# Mutating a minibinder against a HicB family antitoxin

The surface covered by this binder ran across both helices and strands of its target, a type II toxin-antitoxin system HicB family antitoxin from Fusobacterium necrophorum. Aromatic side chains lay at either end, with charged residues between and beside them. The binder, 89 residues long, laid its third helix along this surface, with its first helix alongside.

Target sequence: MKIIKQIVVFEKENNGYYVFLPEYPDIFTGGGPSKEDARYMIKDRLCCEVFWNQKFPLVTNKTIDDYKNNISKDCFIEEICFYYDIFVKKHWK

Starting binder: NDDDESLEELMEKMAELMKEFKKEVTEVLSEKDEEEIEEKAEKVMEKYKEKMKKVIEELADDEDAEEIYKYATRALDVFLNALLWRALR

Computed backbone of the complex, before any changes:
């Protein structure tokens, strides 16, 4: 059972969120209009990364505090933690 | 063993195709006409789905091929959505 734990920034936009990993900014997506929809999209994007990039670190050693002073106004930062195998089994049919 | 080498080769080739896909979508997204973007993006998507299918048929075990193809095409959809969102934000 693989656990994914990453720091994620949600940037509020007109009809949703631009979502990215500040540690790995090439890992990004968008979703909305709710934050829950955006969380789903970045979890889906992370699972793709884990499946396709076997060297991707599943669990970050960074914290929210490492990035909170470097985010712009109207951004939210969260620690996203979930089980890869459960997400894929439920959503990748 | 041989299974590990085939899987490693499969994953390497699919990663290369994904990289090429991202480049082609980025070029399509530089267009200014949204209708033209939609048509070209669909063609690029179909092109890379077919390329993935061929590599998977060549290198994956028959019993795994359908599942790997589903995962590959989901990744193409996920990356297309991400790139579209960033370009149109």
């Amino acid at each position: 059972m693989k656990i994914i734990k990453q720091i994620v920034v949600f940037e509020k936009e007109n009809n949703g969120y631009y979502v990215f990993l500040p540690e790995y900014p090439d890992i990004f997506t968008g979703g909305g209009p709710s934050k829950e929809d955006a969380r789903y999209m970045i979890k889906d994007r992370l699972c793709c990364e884990v499946f396709w990039n076997q060297k991707f670190p599943l669990v970050t050693n960074k914290t929210i505090d490492d990035y909170k002073n470097n985010i712009s106004k109207d951004c939210f930062i969260e620690e996203i933690c979930f089980y890869y195998d459960i997400f894929v089994k439920k959503h990748w049919k | 063993n041989d299974d590990d080498e085939s899987l490693e080769e499969l994953m390497e080739k699919m990663a290369e195709l994904m990289k090429e896909f991202k480049k082609e979508v980025t070029e399509v997204l530089s267009e200014k006409d949204e209708e033209e973007i939609e048509e070209k993006a669909e063609k690029v998507m179909e092109k890379y789905k077919e390329k993935m299918k061929k590599v998977i048929e060549e290198l994956a075990d028959d019993e795994d091929a359908e599942e790997i193809y589903k995962y590959a095409t989901r990744a193409l959809d996920v990356f297309l959505n991400a790139l579209l969102w960033r370009a149109l934000r």

All structures and effects on binding described here were computed, and none was measured. Each design was made from the best one so far, called the baseline, and compared with it.

## p.Arg74His

Predicted affinity rose with p.Arg74His. In the binder's third helix, arginine had formed a salt bridge with target Asp44, hydrogen-bonded to Tyr40 and the His91 backbone, and rested on Trp92. Histidine both packed against and hydrogen-bonded to Asp44 and Trp92. A compact polar ring apparently suited this spot, even though binder Asn81 lost its hydrogen bonds to target Thr29 and Gly30. This design became the baseline.

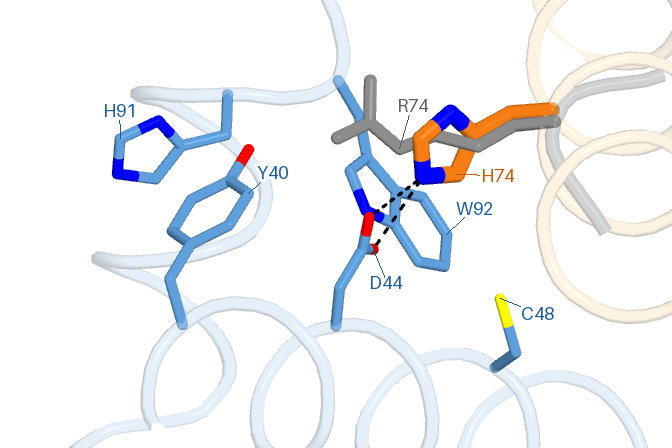
The p.Arg74His site, with the old side chain in gray, the new one in orange and target residues, including Asp44 and Trp92, in blue. Each close-up shows one of several predicted models, with close polar atoms joined by dashes; the text follows the consensus of the predictions, so the two can differ.

## p.Trp85Asn + p.Arg86Val

The pair p.Trp85Asn + p.Arg86Val lowered predicted affinity. Near the end of the third helix, tryptophan had covered target Tyr17, Gly30 and Gly31 and hydrogen-bonded to Glu13, whereas asparagine only grazed Gly30. Valine kept arginine's contacts with target Tyr18 and Phe28. Glycines leave a flat surface for a ring to lie on, so losing the ring was a plausible cause, though neither mutation was tested alone.

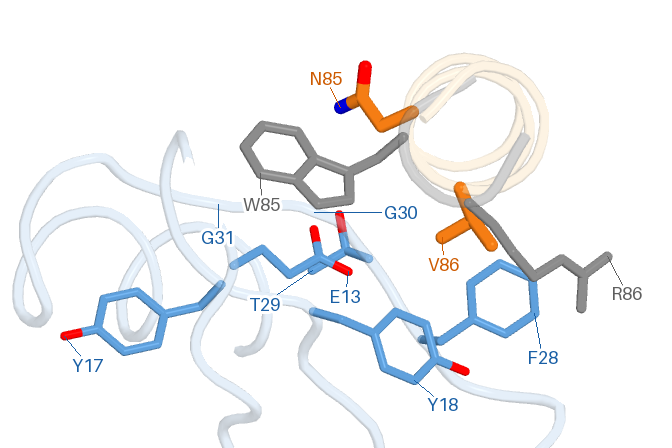
The p.Trp85Asn + p.Arg86Val sites with target Glu13, Tyr17, Tyr18, Phe28, Gly30 and Gly31.

## p.Phe79Tyr

With p.Phe79Tyr, predicted affinity held steady. The third-helix ring still lay against target Arg45, and its new hydroxyl hydrogen-bonded to Glu49. That bond may only have repaid the cost of taking both groups out of water. Phenylalanine stayed.

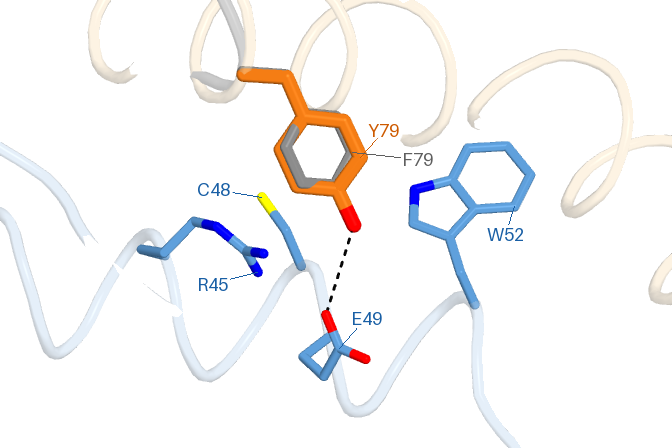
The p.Phe79Tyr site with target Arg45 and Glu49.

## p.Ala75Glu + p.Arg89Gln

Predicted affinity fell sharply for p.Ala75Glu + p.Arg89Gln. Where a third-helix alanine had touched target Trp52, glutamate pressed a charge against both Trp52 and Cys48. In the binder's tail, glutamine lost arginine's salt bridges to target Glu11 and Glu13, along with its packing on Tyr18. Either a charge in nonpolar surroundings or the broken ion pairs could have been responsible.

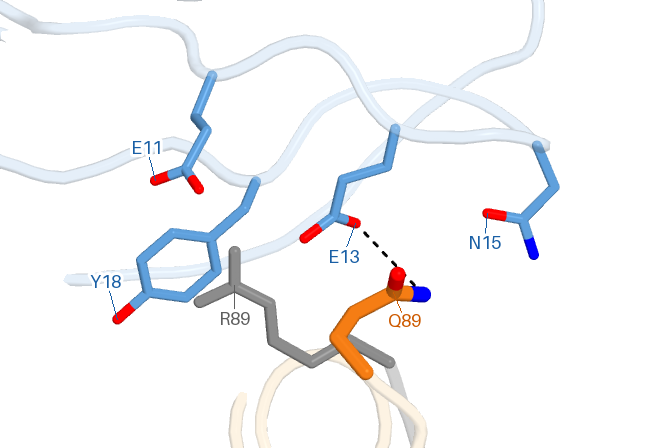
The p.Arg89Gln site with target Glu11, Glu13 and Tyr18.

## p.Phe79Met + p.Ala82Glu

Combining p.Phe79Met + p.Ala82Glu brought a large fall in predicted affinity. Methionine leaned on target Trp52 instead of Arg45. One helical turn along, alanine had fitted against target Phe28 and Thr29; glutamate kept Phe28, lost Thr29 and formed a salt bridge with Arg45. The new ion pair evidently could not offset the cost, which may have come from crowding at position 82 or from losing the ring at 79.

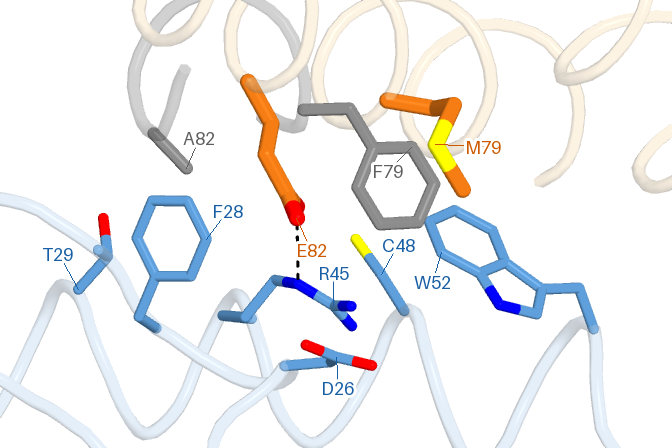
The p.Phe79Met + p.Ala82Glu sites with target Phe28, Thr29, Arg45 and Trp52.

## p.Tyr71Leu

Predicted affinity dropped with p.Tyr71Leu. Early in the third helix, tyrosine had spanned target Phe51, Val88 and Trp92, but leucine reached only Trp92. Binder Asn81 regained its hydrogen bond to target Thr29 without making up the difference. Leucine was probably too short to bridge this hydrophobic patch.

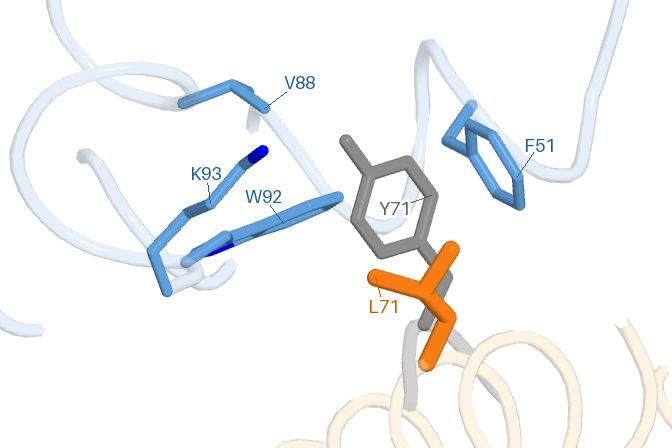
The p.Tyr71Leu site with target Phe51, Val88 and Trp92.

## p.Met18Arg

The mutation p.Met18Arg raised predicted affinity. This first-helix position stayed against target Trp52, and arginine added a salt bridge to Glu49, despite coming near the positive Arg45. Binder Leu76 also settled onto Trp52, while Ala72 shifted from Trp52 to Phe51. A flexible chain with a polar tip may have suited this boundary between aromatic and charged surface. Arg18 joined His74 in the baseline.

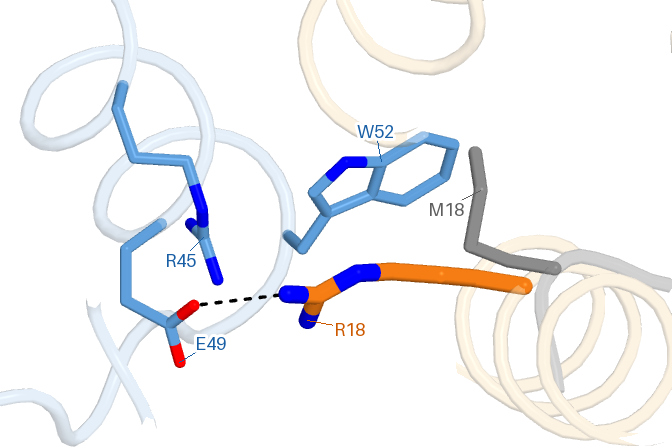
The p.Met18Arg site with target Arg45, Glu49 and Trp52.

## p.Met14Phe + p.Leu83His

For p.Met14Phe + p.Leu83His, predicted affinity went down. In the first helix, phenylalanine packed against target Phe51 as methionine had, and in the third, histidine made firmer contact with Phe28 than leucine. The losses appeared elsewhere: binder Trp85 let go of target Glu13 and Gly31, and Arg89 lost its salt bridge to Glu11. One or both new rings may have nudged the end of the helix out of place.

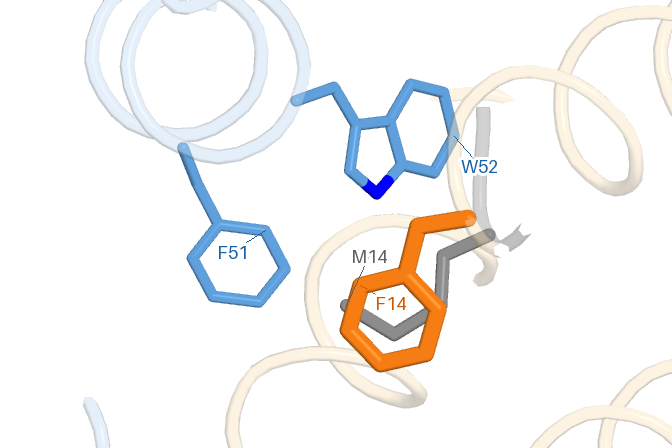
The p.Met14Phe site with target Phe51 and Trp52.

## p.Trp85Tyr

Predicted affinity was essentially unchanged by p.Trp85Tyr. Tyrosine preserved the hydrogen bond to target Glu13 and the contact with Gly30, trading Gly31 for packing on Glu13 and Tyr18. Either aromatic hydrogen-bond donor seemed able to serve here, and the baseline kept tryptophan.

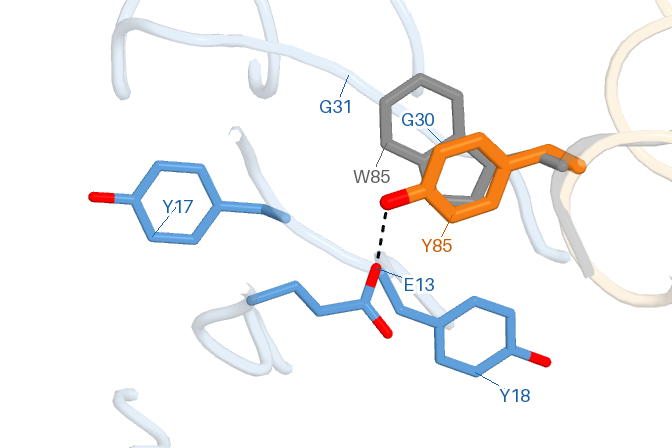
The p.Trp85Tyr site with target Glu13, Tyr18, Gly30 and Gly31.

## p.Val78Gly

A fall in predicted affinity followed p.Val78Gly. Midway along the third helix, valine had nestled against target Asp44, Arg45 and Cys48. Glycine scarcely reached Cys48, and binder His74 lost its packing against Asp44. Removing the side chain probably left a gap, and glycine's flexibility may also have loosened the helix.

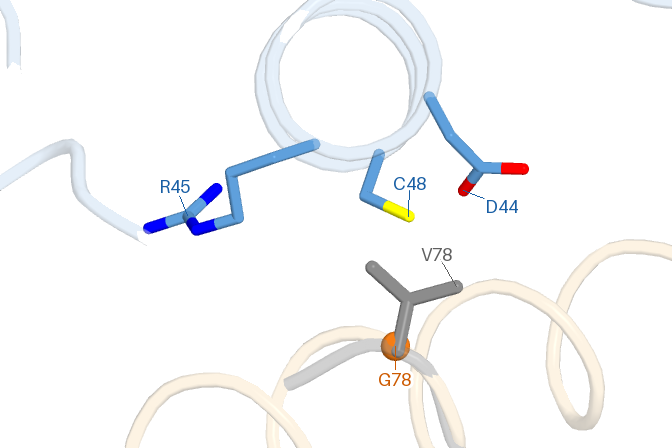
The p.Val78Gly site with target Asp44, Arg45 and Cys48.

## p.Met14Ile + p.Ala15Asn

Predicted affinity climbed with p.Met14Ile + p.Ala15Asn, both in the first helix. Isoleucine only brushed target Phe51 and Trp52, but binder Met11 took up the packing on Phe51 that Met14 had supplied. Asparagine lay against Trp52, which alanine had hardly reached. Farther off, binder Leu83 gained target Phe28 and Leu76 eased away from Trp52.

Binder Arg18 lost both its salt bridge to target Glu49 and its close approach to Arg45, so that bridge was apparently dispensable. The gain may have come from a better seating of the first helix, but it could not be assigned to either mutation. Both entered the baseline.

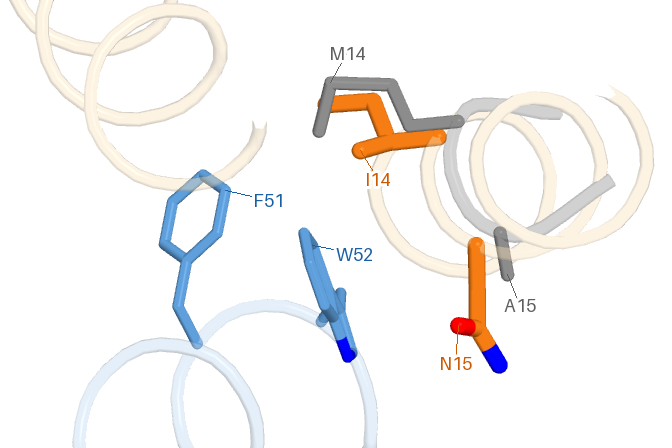
The p.Met14Ile + p.Ala15Asn sites with target Phe51 and Trp52.

## p.Tyr71Met

Little happened to predicted affinity with p.Tyr71Met. Methionine gave up tyrosine's contact with target Val88 but still touched Phe51 and Trp92. Since leucine had lost Phe51 and fared worse, reaching both target rings seemed to matter more than being aromatic. Tyrosine was retained.

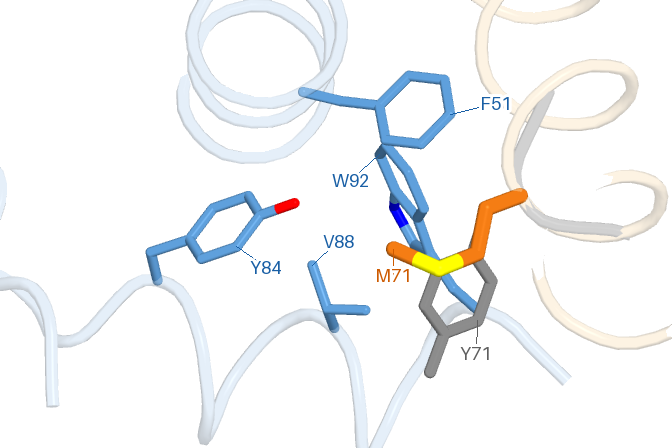
The p.Tyr71Met site with target Phe51, Val88 and Trp92.

## p.Glu9Lys + p.Trp85Tyr

Together, p.Glu9Lys + p.Trp85Tyr left predicted affinity about level. Position 9, in the first helix, had no lasting contact with the target under either charge. Tyrosine again hydrogen-bonded to target Glu13 and exchanged Gly31 for packing on Glu13 and Tyr18. Neither mutation was kept.

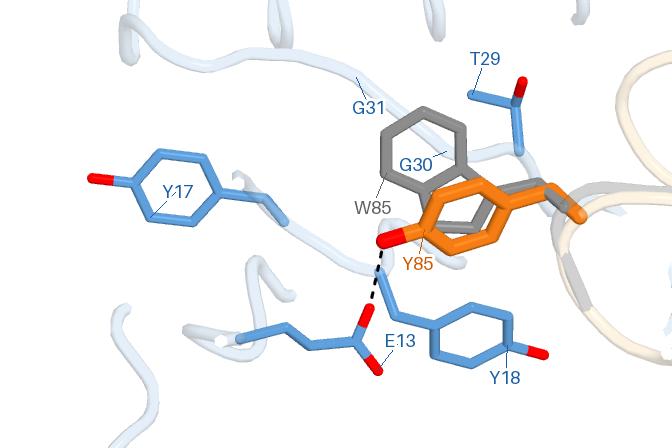
The p.Trp85Tyr site with target Glu13, Tyr18, Gly30 and Gly31.

## p.Leu76Pro

Predicted affinity plunged with p.Leu76Pro. Leucine had made only glancing contact with target Trp52, and the proline design could not be placed reliably on the target, leaving its contacts unknown. Proline lacks the backbone hydrogen that a helix needs, so it probably disrupted the third helix, which carried most of the interface.

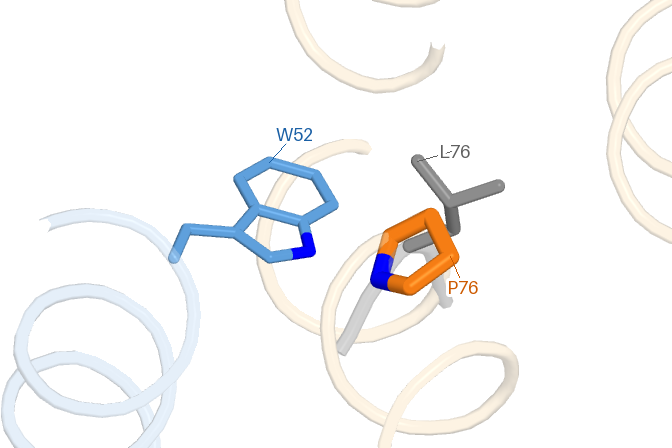
The p.Leu76Pro site with target Trp52.

## p.Arg18Trp

With p.Arg18Trp, predicted affinity declined. Tryptophan packed against target Trp52, as arginine had. Binder Asn15 gained a hydrogen bond to the Trp52 backbone, while Phe79 came away from target Arg45. The rigid ring may have disturbed its neighbors more than a flexible chain did, though the contacts offered no clear explanation.

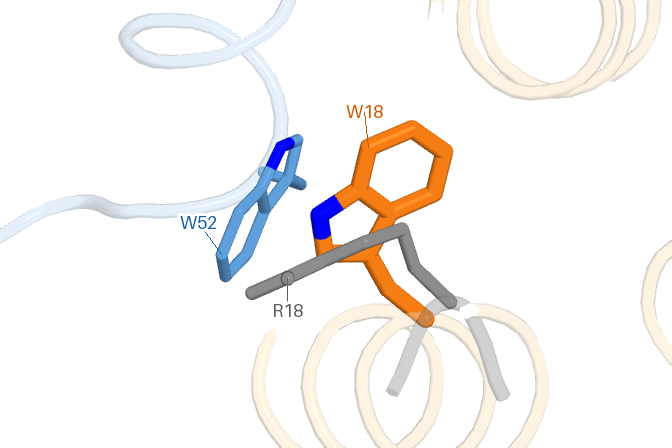
The p.Arg18Trp site with target Trp52.

## p.Trp85Tyr

On the updated baseline, p.Trp85Tyr alone made no appreciable difference to predicted affinity. As before, tyrosine kept target Glu13 and Gly30, gained Tyr18 and lost Gly31. This suggested that the earlier pairing with p.Glu9Lys had not hidden opposing effects. Tryptophan stayed in place.

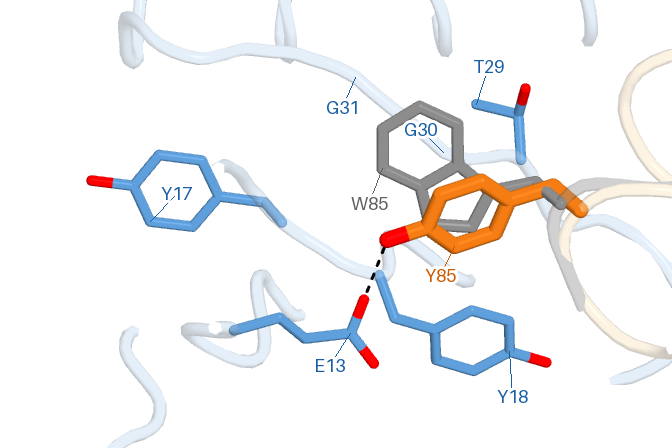
The p.Trp85Tyr site with target Glu13, Tyr18, Gly30 and Gly31.

## p.Ala75Trp + p.Arg86Tyr

Predicted affinity fell steeply with p.Ala75Trp + p.Arg86Tyr. Both residues kept their target partners, Cys48 and Trp52 for position 75 and Tyr18 and Phe28 for position 86. Around them, however, binder Met11 moved from target Phe51 to Trp52, Asn15 lost Trp52, and Tyr71 lost Val88. Crowding at 75 would fit this reshuffling and the earlier glutamate design, but in both cases another mutation was present.

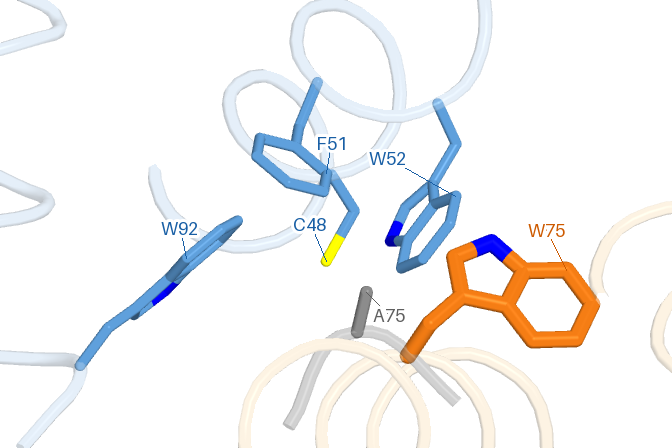
The p.Ala75Trp site with target Cys48, Phe51 and Trp52.

## p.Glu39Lys

The charge reversal p.Glu39Lys barely moved predicted affinity. Position 39 sat in the binder's second helix, where neither side chain made sustained contact with the target. The baseline was left as it was.

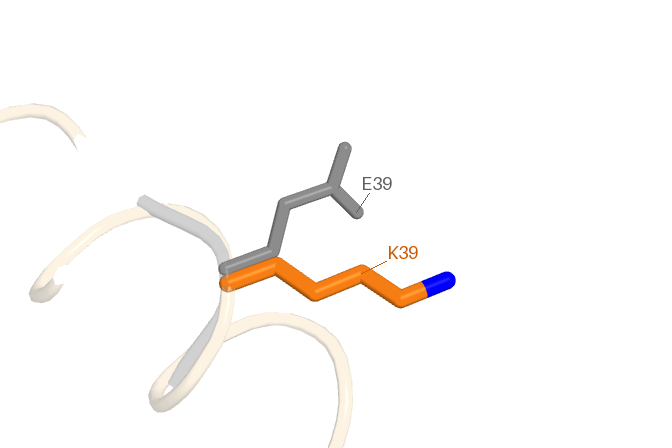
The p.Glu39Lys site, with no target residue near enough to be drawn.

## The final design

The best design carried p.Met14Ile + p.Ala15Asn + p.Met18Arg + p.Arg74His. Its predicted affinity was far above that of the starting binder, and its interface was modelled with confidence.

Final binder: NDDDESLEELMEKINELRKEFKKEVTEVLSEKDEEEIEEKAEKVMEKYKEKMKKVIEELADDEDAEEIYKYATHALDVFLNALLWRALR

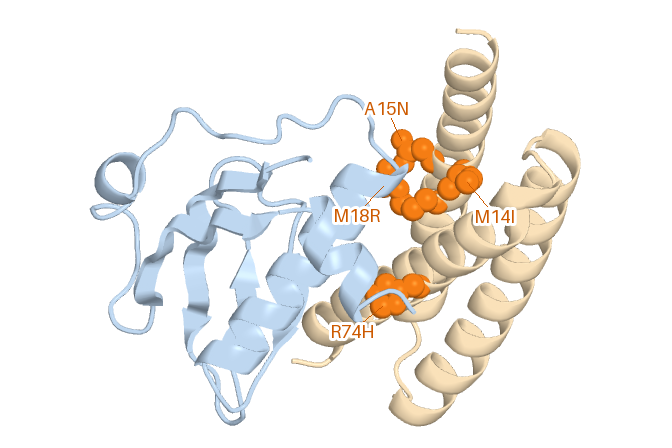
The whole final complex, with the target in pale blue, the binder in pale orange and the side chains that differ from the start as orange spheres.

## What this target wants from a binder

The predictions favored an unbroken third helix with side chains sized to the surface. Binder position 71 needed the reach to span target Phe51 and Trp92, which tyrosine and methionine had. Histidine was preferred to arginine at 74, against target Asp44 and Trp92. Valine at 78 filled the space by target Asp44, Arg45 and Cys48, and either phenylalanine or tyrosine at 79 covered Arg45.

At the far end, the predictions favored an aromatic hydrogen-bond donor at binder position 85, beside target Gly30 and Glu13. Arg86 lay on target Tyr18 and Phe28, and Arg89 paired with Glu11 and Glu13, although neither arginine was tested alone. In the first helix, Arg18 and the combination of Ile14 and Asn15 did best beside target Phe51 and Trp52.

The changes to avoid, by these predictions, were proline at binder position 76, glycine at 78, leucine at 71 and tryptophan at 18. Alanine looked safest at 75 and 82, though larger residues there were only tried in pairs of mutations. Charge reversals away from the interface achieved little, and an extra hydrogen bond or salt bridge did not guarantee a rise in predicted affinity.